# Redesigning a nanobody against a Streptococcus agalactiae TetR-like C-terminal domain-containing protein

Target sequence: LYEEVILKEMLSYMYTNKEIIKSFVCFFPNIYNIIKDYIKGMIIHSDIPDLEKQLETAYQIPYSFALDIYISTIESIILNWIDNDFTEEPEEIAKYITSVVRI

Starting nanobody, numbered sequentially: QVQLVESGGRLVQTGGSLRLSCAASGDTAGLKSMGWFRQAPGKEREFVAAIRLKFGSTYYADSVAGRFTISRDNAKNTVALQMNSLKPEDTAIYYCAAMDLRSYSNPRVYWGQGTQVTVSS

Predicted complex (target, then binder):
């Protein structure tokens, strides 16, 4: 529930700014690090309750490893979305994320 | 490696038109965008136009919007820059650029050797 709210907020923000993002990814390679930092920040500073416990329960490994996998999976899906010029609606991307990242 | 070769730069009069072309060769499978930058004497290289290769979205610097058109031929890995209503301030060396994104952690920009465009009064 809270994960879904945070994902929708993050994806909608990126979608609203998709033309700016698409123009910068043409020739400004540092933009990818900025995008990754944004994704990580949204997740880490979210109000997802007991995120540490949820991740350790879902992945059965310590939090630092589980968090890396969680963030990296979300990053991979979003970077692919950007690479395909934001063709999918944000709701569809959120569905892809929740289908493969279970907490 | 990717190699970029520009062509079409020459002397034209103010108000004239010119078409630049850029062909990409080599290991081009990772290219996601191509475009043009320019550099006038004593100035920094500046963005002119870009195209996203897969879906064809285009982006232009404000100074050229409405006058220049970037287009692509993905089958030939080429892009073209149609330059209309040329002004003396468009005088520069025009560089083709391509962004290779094989790895999100190590994106690479390739540059051509440049082609001179001179717009006379």
């Amino acid at each position: 529930l809270y994960e879904e709210v945070i994902l929708k907020e993050m994806l909608s923000y990126m979608y609203t700014n998709k033309e700016i993002i698409k123009s910068f990814v043409c020739f400004f390679p540092n933009i990818y690090n900025i995008i990754k930092d944004y994704i990580k920040g949204m997740i880490i500073h979210s109000d997802i309750p007991d995120l540490e416990k949820q991740l350790e329960t879902a992945y059965q490994i310590p939090y630092s490893f589980a968090l890396d996998i969680y963030i990296s999976t979300i990053e991979s899906i979003i970077l692919n979305w950007i690479d395909n010029d934001f063709t999918e609606e944000p709701e569809e991307i959120a569905k892809y994320i929740t289908s493969v990242v279970r907490i | 490696q990717v190699q970029l070769v520009e062509s079409g730069g020459r002397l034209v009069q103010t108000g004239g038109s010119l078409r630049l072309s850029c062909a990409a060769s080599g290991d081009t499978a990772g290219l996601k965008s191509m475009g043009w930058f320019r550099q006038a004497p004593g100035k920094e290289r500046e963005f002119v136009a870009a195209i996203r290769l897969k879906f064809g979205s285009t982006y232009y610097a404000d100074s050229v919007a409405g006058r220049f058109t970037i287009s692509r031929d993905n089958a030939k890995n080429t892009v073209a820059l149609q330059m209309n209503s040329l002004k003396p301030e468009d005088t520069a060396i025009y560089y083709c650029a391509a962004m290779d994104l094989r790895s999100y952690s190590n994106p690479r920009v390739y540059w051509g050797q440049g082609t001179q465009v001179t717009v006379s009064s």

All structures and shifts in binding described here were computed, and none was checked by measurement.

## Round 1: F55G and V109I

With F55G and V109I, predicted affinity fell far below that of the starting design. Binder F55, in CDR2, had rested against target N84 and D85, while V109 in CDR3 only grazed target F27 and P29. The variant had no reliable pose. Glycine removes the entire ring, which may have cost that support, but the two changes could not be separated.

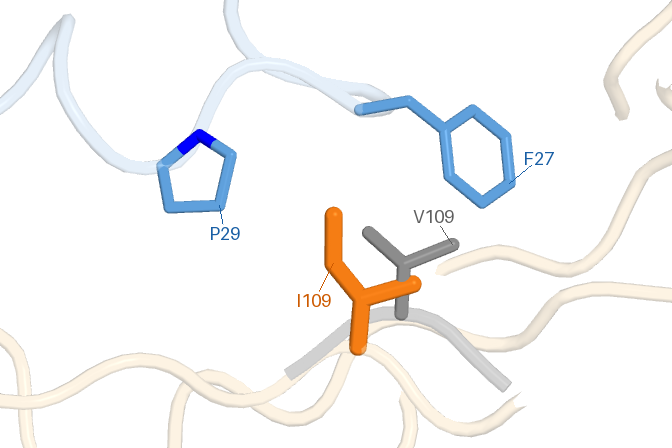
V109I near target F27 and P29, with the old side chain gray, the new one orange and target residues blue. Dashes in these pictures mark polar contacts in a single prediction; the text counts only contacts that most of the models share.

## Round 2: M34I and A97Y

Think of M34I with A97Y as a large predicted downgrade to binding. Binder A97 in CDR3 had sat against target F27, which M34 in CDR1 just brushed. No convincing complex emerged, and I suspect tyrosine was too bulky for the space beside F27.

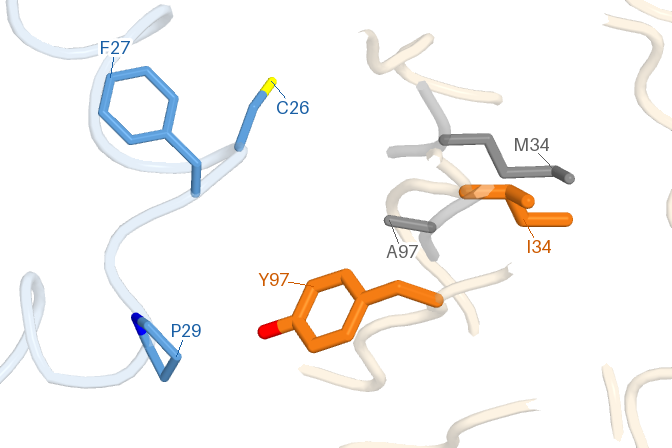
A97Y and M34I with target C26, F27 and P29.

## Round 3: Y104H and P107Y

The computed verdict on Y104H with P107Y was stabilizing, and this became the working design. Binder Y104 in CDR3 had lain against target Y32 and L79, hydrogen bonding to the L79 backbone. Histidine kept both packing partners and exchanged that bond for one to target D83, against which it also packed. Its smaller, polar ring plausibly suited a site that is part hydrophobic and part acidic. Y107 met target P29 as the proline had, and binder S57 gained a hydrogen bond to target D85. The gain belonged to the pair.

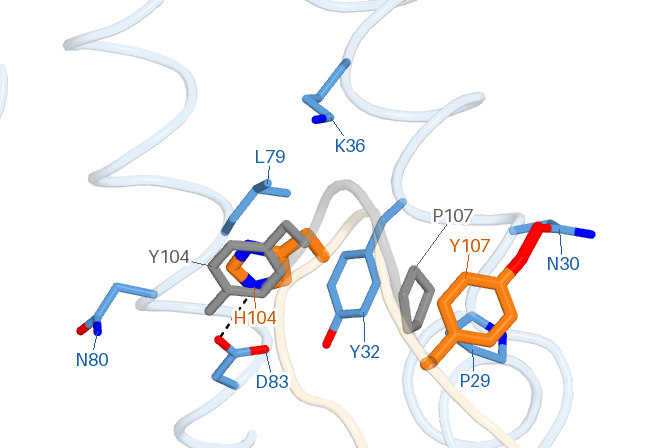
Y104H and P107Y with target P29, Y32, L79, D83 and neighbors.

## Round 4: A50I, M99R and Y107W

Predicted affinity was severely compromised by A50I, M99R and Y107W. Binder A50 in CDR2 and M99 in CDR3 had covered target C26 and F27, with Y107 against P29. The variant could not be placed with confidence. All three side chains grew, and arginine brought charge to a nonpolar patch, so crowding or a buried charge could have been responsible.

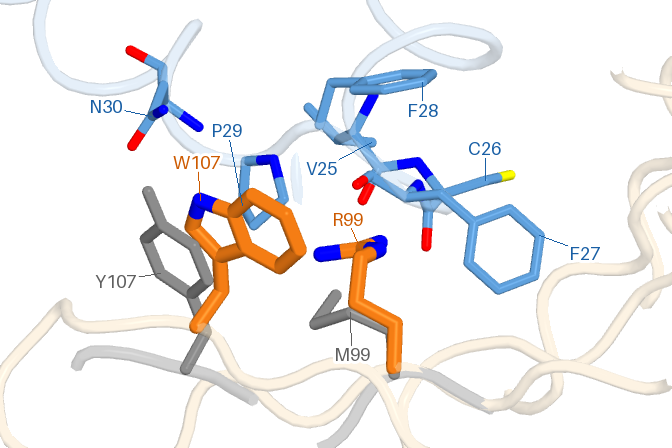
M99R and Y107W laid onto the earlier pose, with target V25 through N30.

## Round 5: A29S, G30Y and S105D

Computationally, the binder carrying A29S, G30Y and S105D bound more favorably than the working design and replaced it. Binder S105 in CDR3 had only skimmed target N33 and K36, whereas aspartate formed a salt bridge with K36. That charge pairing was the likeliest explanation, although CDR1 positions 29 and 30, which made no lasting contact before or after, may have helped indirectly.

Elsewhere, binder S57 switched its hydrogen bond from target D85 to K22, V109 settled against target F27, and R52 lost its bond to the target I82 backbone.

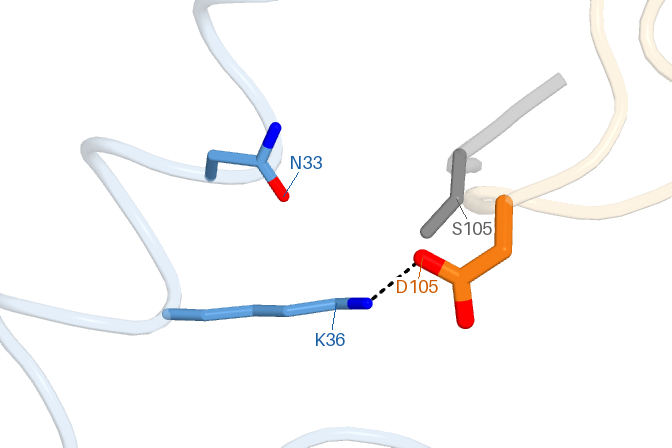
S105D with target N33 and K36.

## Round 6: S33A, A97L and Y107H

With S33A, A97L and Y107H in place, the binder was predicted to underperform the working design badly. Binder S33 in CDR1 had touched target C26 and hydrogen bonded to its backbone, a bond alanine has no hydroxyl to make. Leucine added bulk beside target F27, and histidine offered a smaller ring to P29. Without a dependable pose, I could not tell which mattered.

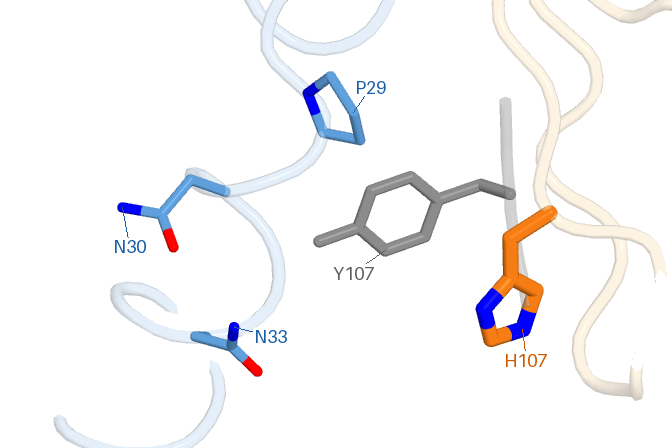
Y107H laid onto the earlier pose, with target P29, N30 and N33.

## Round 7: H104Y and Y107Q

The H104Y and Y107Q variant seemed, in the model, to have far lower affinity than the working design. It gave up the histidine that bonded to target D83 and the ring that covered P29, and found no clear binding mode. Tyrosine at 104 had been accommodated in the starting design, so any harm from it probably depended on its surroundings.

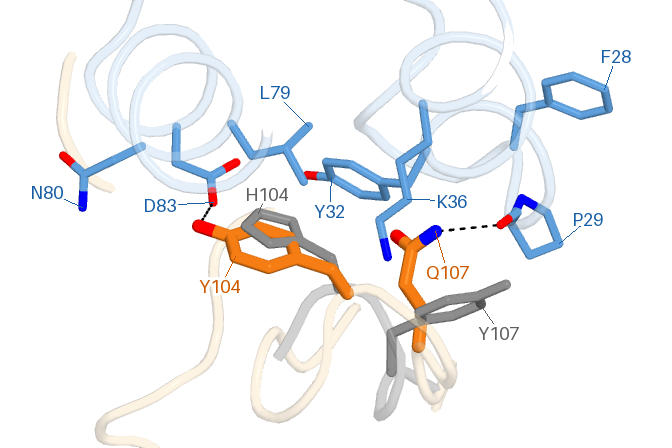
H104Y and Y107Q with target P29, Y32, L79, D83 and neighbors.

## Round 8: H104V and D105Y

H104V with D105Y amounted to a predicted downgrade. Valine still reached target Y32 and L79 but lost D83, and tyrosine reduced the salt bridge with target K36 to a hydrogen bond. Binder K32 gained a salt bridge to D83 and R52 contacted target K22, apparently without compensating. I inferred that hydrophobic contact alone served this region less well than partners for its charges.

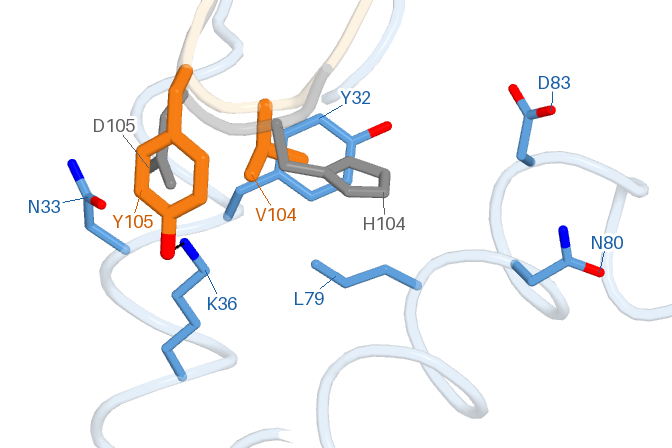
H104V and D105Y with target Y32, K36, L79, D83 and neighbors.

## Round 9: L101G and Y107R

L101G with Y107R was judged destabilizing in the prediction. Glycine lost the contact that binder L101, in CDR3, had made with target Y32. Arginine left target P29 to lie against Y32, hydrogen bond to it and form a salt bridge with D83, while binder H104 stopped packing against D83. Binder R52 also picked up target K22 and the I82 backbone. The new polar contacts probably did not repay the lost nonpolar packing.

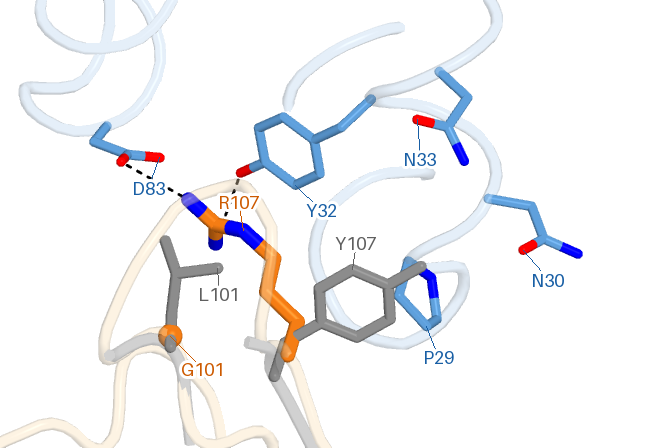
Y107R and L101G with target P29, Y32, D83 and neighbors.

## Round 10: M99R and H104Y

Modelled affinity was heavily compromised by M99R with H104Y, and no trustworthy pose remained. Flexible, nonpolar M99 had fitted against target C26 and F27, where a charged group would presumably be costly to bury. The histidine that bonded to target D83 went at the same time, leaving the cause ambiguous.

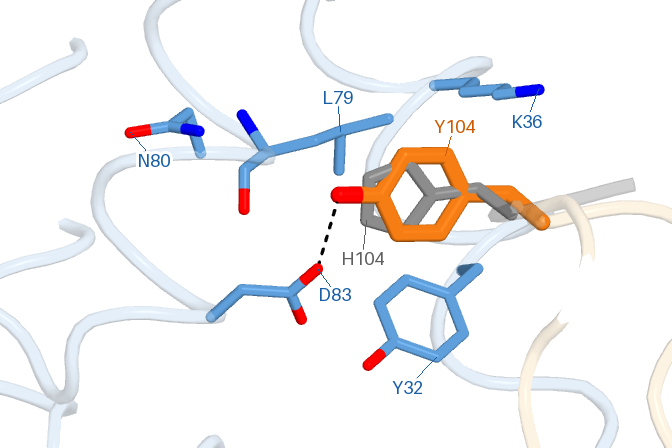
H104Y with target Y32, K36, L79, N80 and D83.

## Round 11: F55Y and S57R

By calculation, the binder carrying F55Y and S57R bound much less favorably than the working design. Its pose shifted, and Y55 made no steady contact where phenylalanine had met target N84 and D85. Position 57, also in CDR2, left target K22, and the arginine lay against D83 and bonded to its backbone.

Binder F47 and L101 gained contacts with target S23 and P29, respectively, but three polar links broke: binder R52 to target D85, K54 to N84, and Y59 to E19. That disruption of CDR2 likely outweighed the gains.

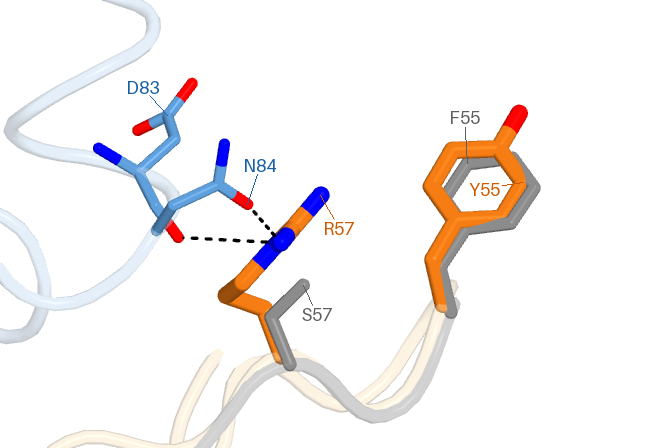
S57R and F55Y with target D83 and N84, the old binder laid onto the new pose.

## Round 12: G35S, Y59E and Y107D

With G35S, Y59E and Y107D in place, predicted binding fell far short of the working design, with no credible pose. Binder Y59 in CDR2 had spanned target K22, S23 and C26 and hydrogen bonded to E19. Glutamate lacks that ring and could repel E19. Aspartate also removed the ring over target P29, and serine added bulk where G35 in CDR1 had grazed F27.

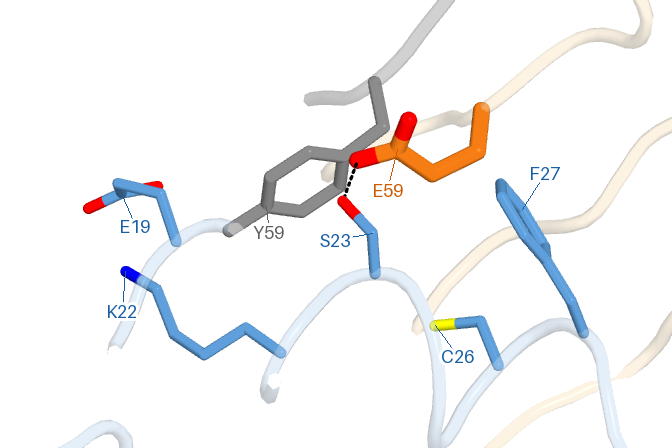
Y59E with target E19, K22, S23, C26 and F27.

## Round 13: F55L and D105E

The F55L and D105E variant appeared to have lower predicted affinity than the working design. Glutamate preserved the salt bridge to target K36, while leucine kept contact with target D85 but lost N84. The contacts pointed toward the missing flat ring, though the longer acid could also have carried a cost.

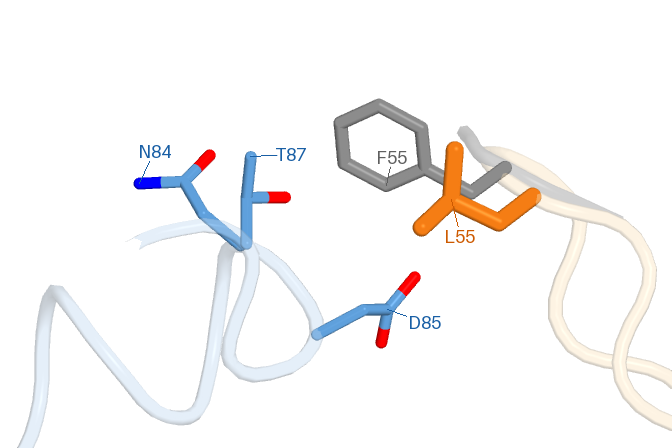
F55L with target N84, D85 and T87.

## Round 14: D100A and L101M

Think of D100A with L101M as a predicted upgrade, and it became the working design. Binder position 100 in CDR3 made no lasting contact in either form, and methionine lay against target Y32 as leucine had. Binder R52 gained target K22 and the bond to the I82 backbone, while S57 lost K22 and V109 lost F27. These contacts did not clearly explain the gain. Methionine may have fitted the ring better, or removing a charge may have helped the loop.

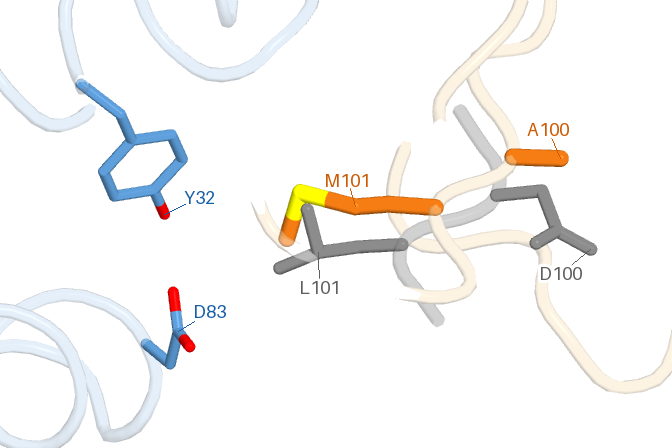
L101M and D100A with target Y32 and D83.

## Round 15: M99R, H104Y and Y107Q

The computed verdict on M99R, H104Y and Y107Q was strongly destabilizing. Arginine kept target F27 and bonded to the backbone of V25 and F28 but lost P29, which Q107 also left for Y32. Y104 held no steady contact, and binder R102 took over target Y32 and L79.

Binder S57 regained target K22, but framework F47 lost F27, R52 lost I82 and F55 lost N84. The rearranged CDR3 seemed to fit at the expense of the rest of the interface.

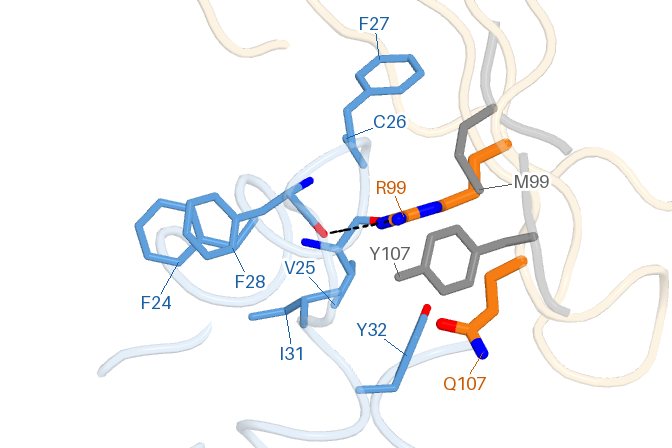
M99R and Y107Q with target V25, F27, F28, Y32 and neighbors.

## Round 16: F55H and M101N

Predicted affinity was badly compromised by F55H with M101N. Histidine hydrogen bonded to target D85 and T87 and still lay against D85, but no longer N84. Asparagine replaced packing against target Y32 with hydrogen bonds to Y32 and D83. Binder S57 gained target K22 and Y107 gained Y32, while F47 lost F27 and R52 lost K22 and I82. Exposed hydrogen bonds compete with water, so they may have been poor substitutes for nonpolar contact.

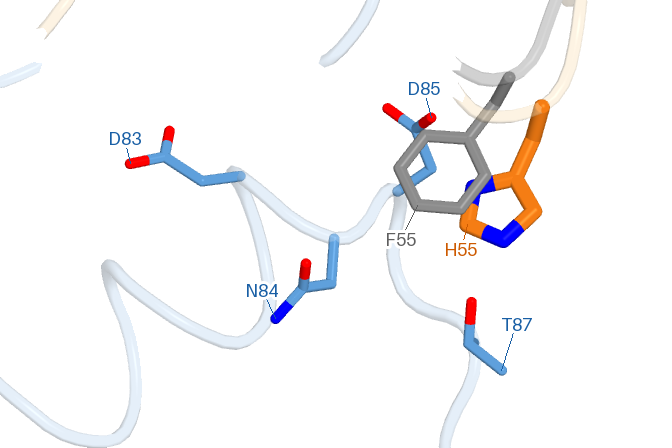
F55H with target D83, N84, D85 and T87.

## Round 17: M34I and A97I

Computationally, the binder carrying M34I and A97I bound less favorably than the working design. I97 still lay against target F27 and I34 still only brushed it, so the contacts did not explain the loss. Mild crowding would be consistent with round 2, where M34I with tyrosine at 97 fared worse still, albeit in an earlier background.

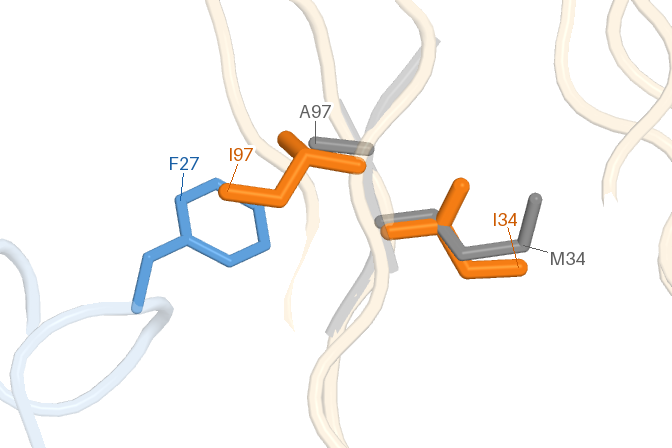
A97I and M34I with target F27.

## The final design

The best design came from round 14 and carried A29S, G30Y, D100A, L101M, Y104H, S105D and P107Y. It was predicted to bind far better than the starting nanobody, with moderate confidence in the modelled interface.

Final sequence: QVQLVESGGRLVQTGGSLRLSCAASGDTSYLKSMGWFRQAPGKEREFVAAIRLKFGSTYYADSVAGRFTISRDNAKNTVALQMNSLKPEDTAIYYCAAMAMRSHDNYRVYWGQGTQVTVSS

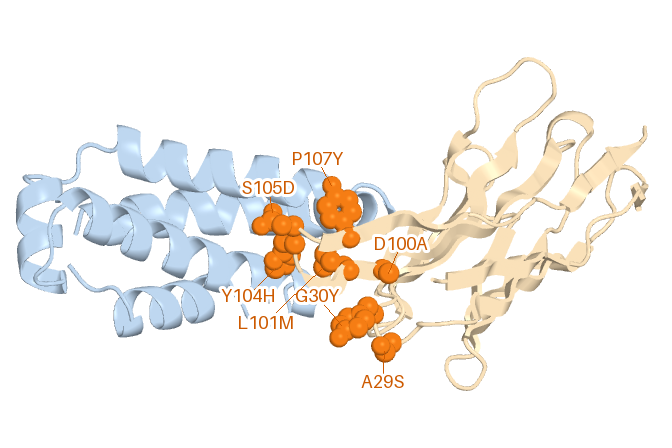
The final complex, with the target pale blue, the binder pale orange and side chains that differ from the start as orange spheres.

## What the target wants from a binder

The predictions favored close, largely nonpolar cover over target C26, F27 and P29. Binder F37, F47, A50, A97, M99 and Y107 supplied it, with S33 bonding to the C26 backbone. In CDR2, they favored keeping F55 against target N84 and D85, R52 and S57 bonded to D85, and Y59 reaching E19. In CDR3, they favored methionine at 101 against target Y32, histidine at 104 bridging Y32, L79 and D83, and aspartate at 105 opposite K36.

Predicted binding suffered in variants that enlarged binder position 50 or 97, put arginine at 99, replaced F55, H104 or Y107, or made 101 tiny or polar. Trading packing for extra hydrogen bonds was also disfavored. Every round combined changes, so these preferences remain inferences about individual positions.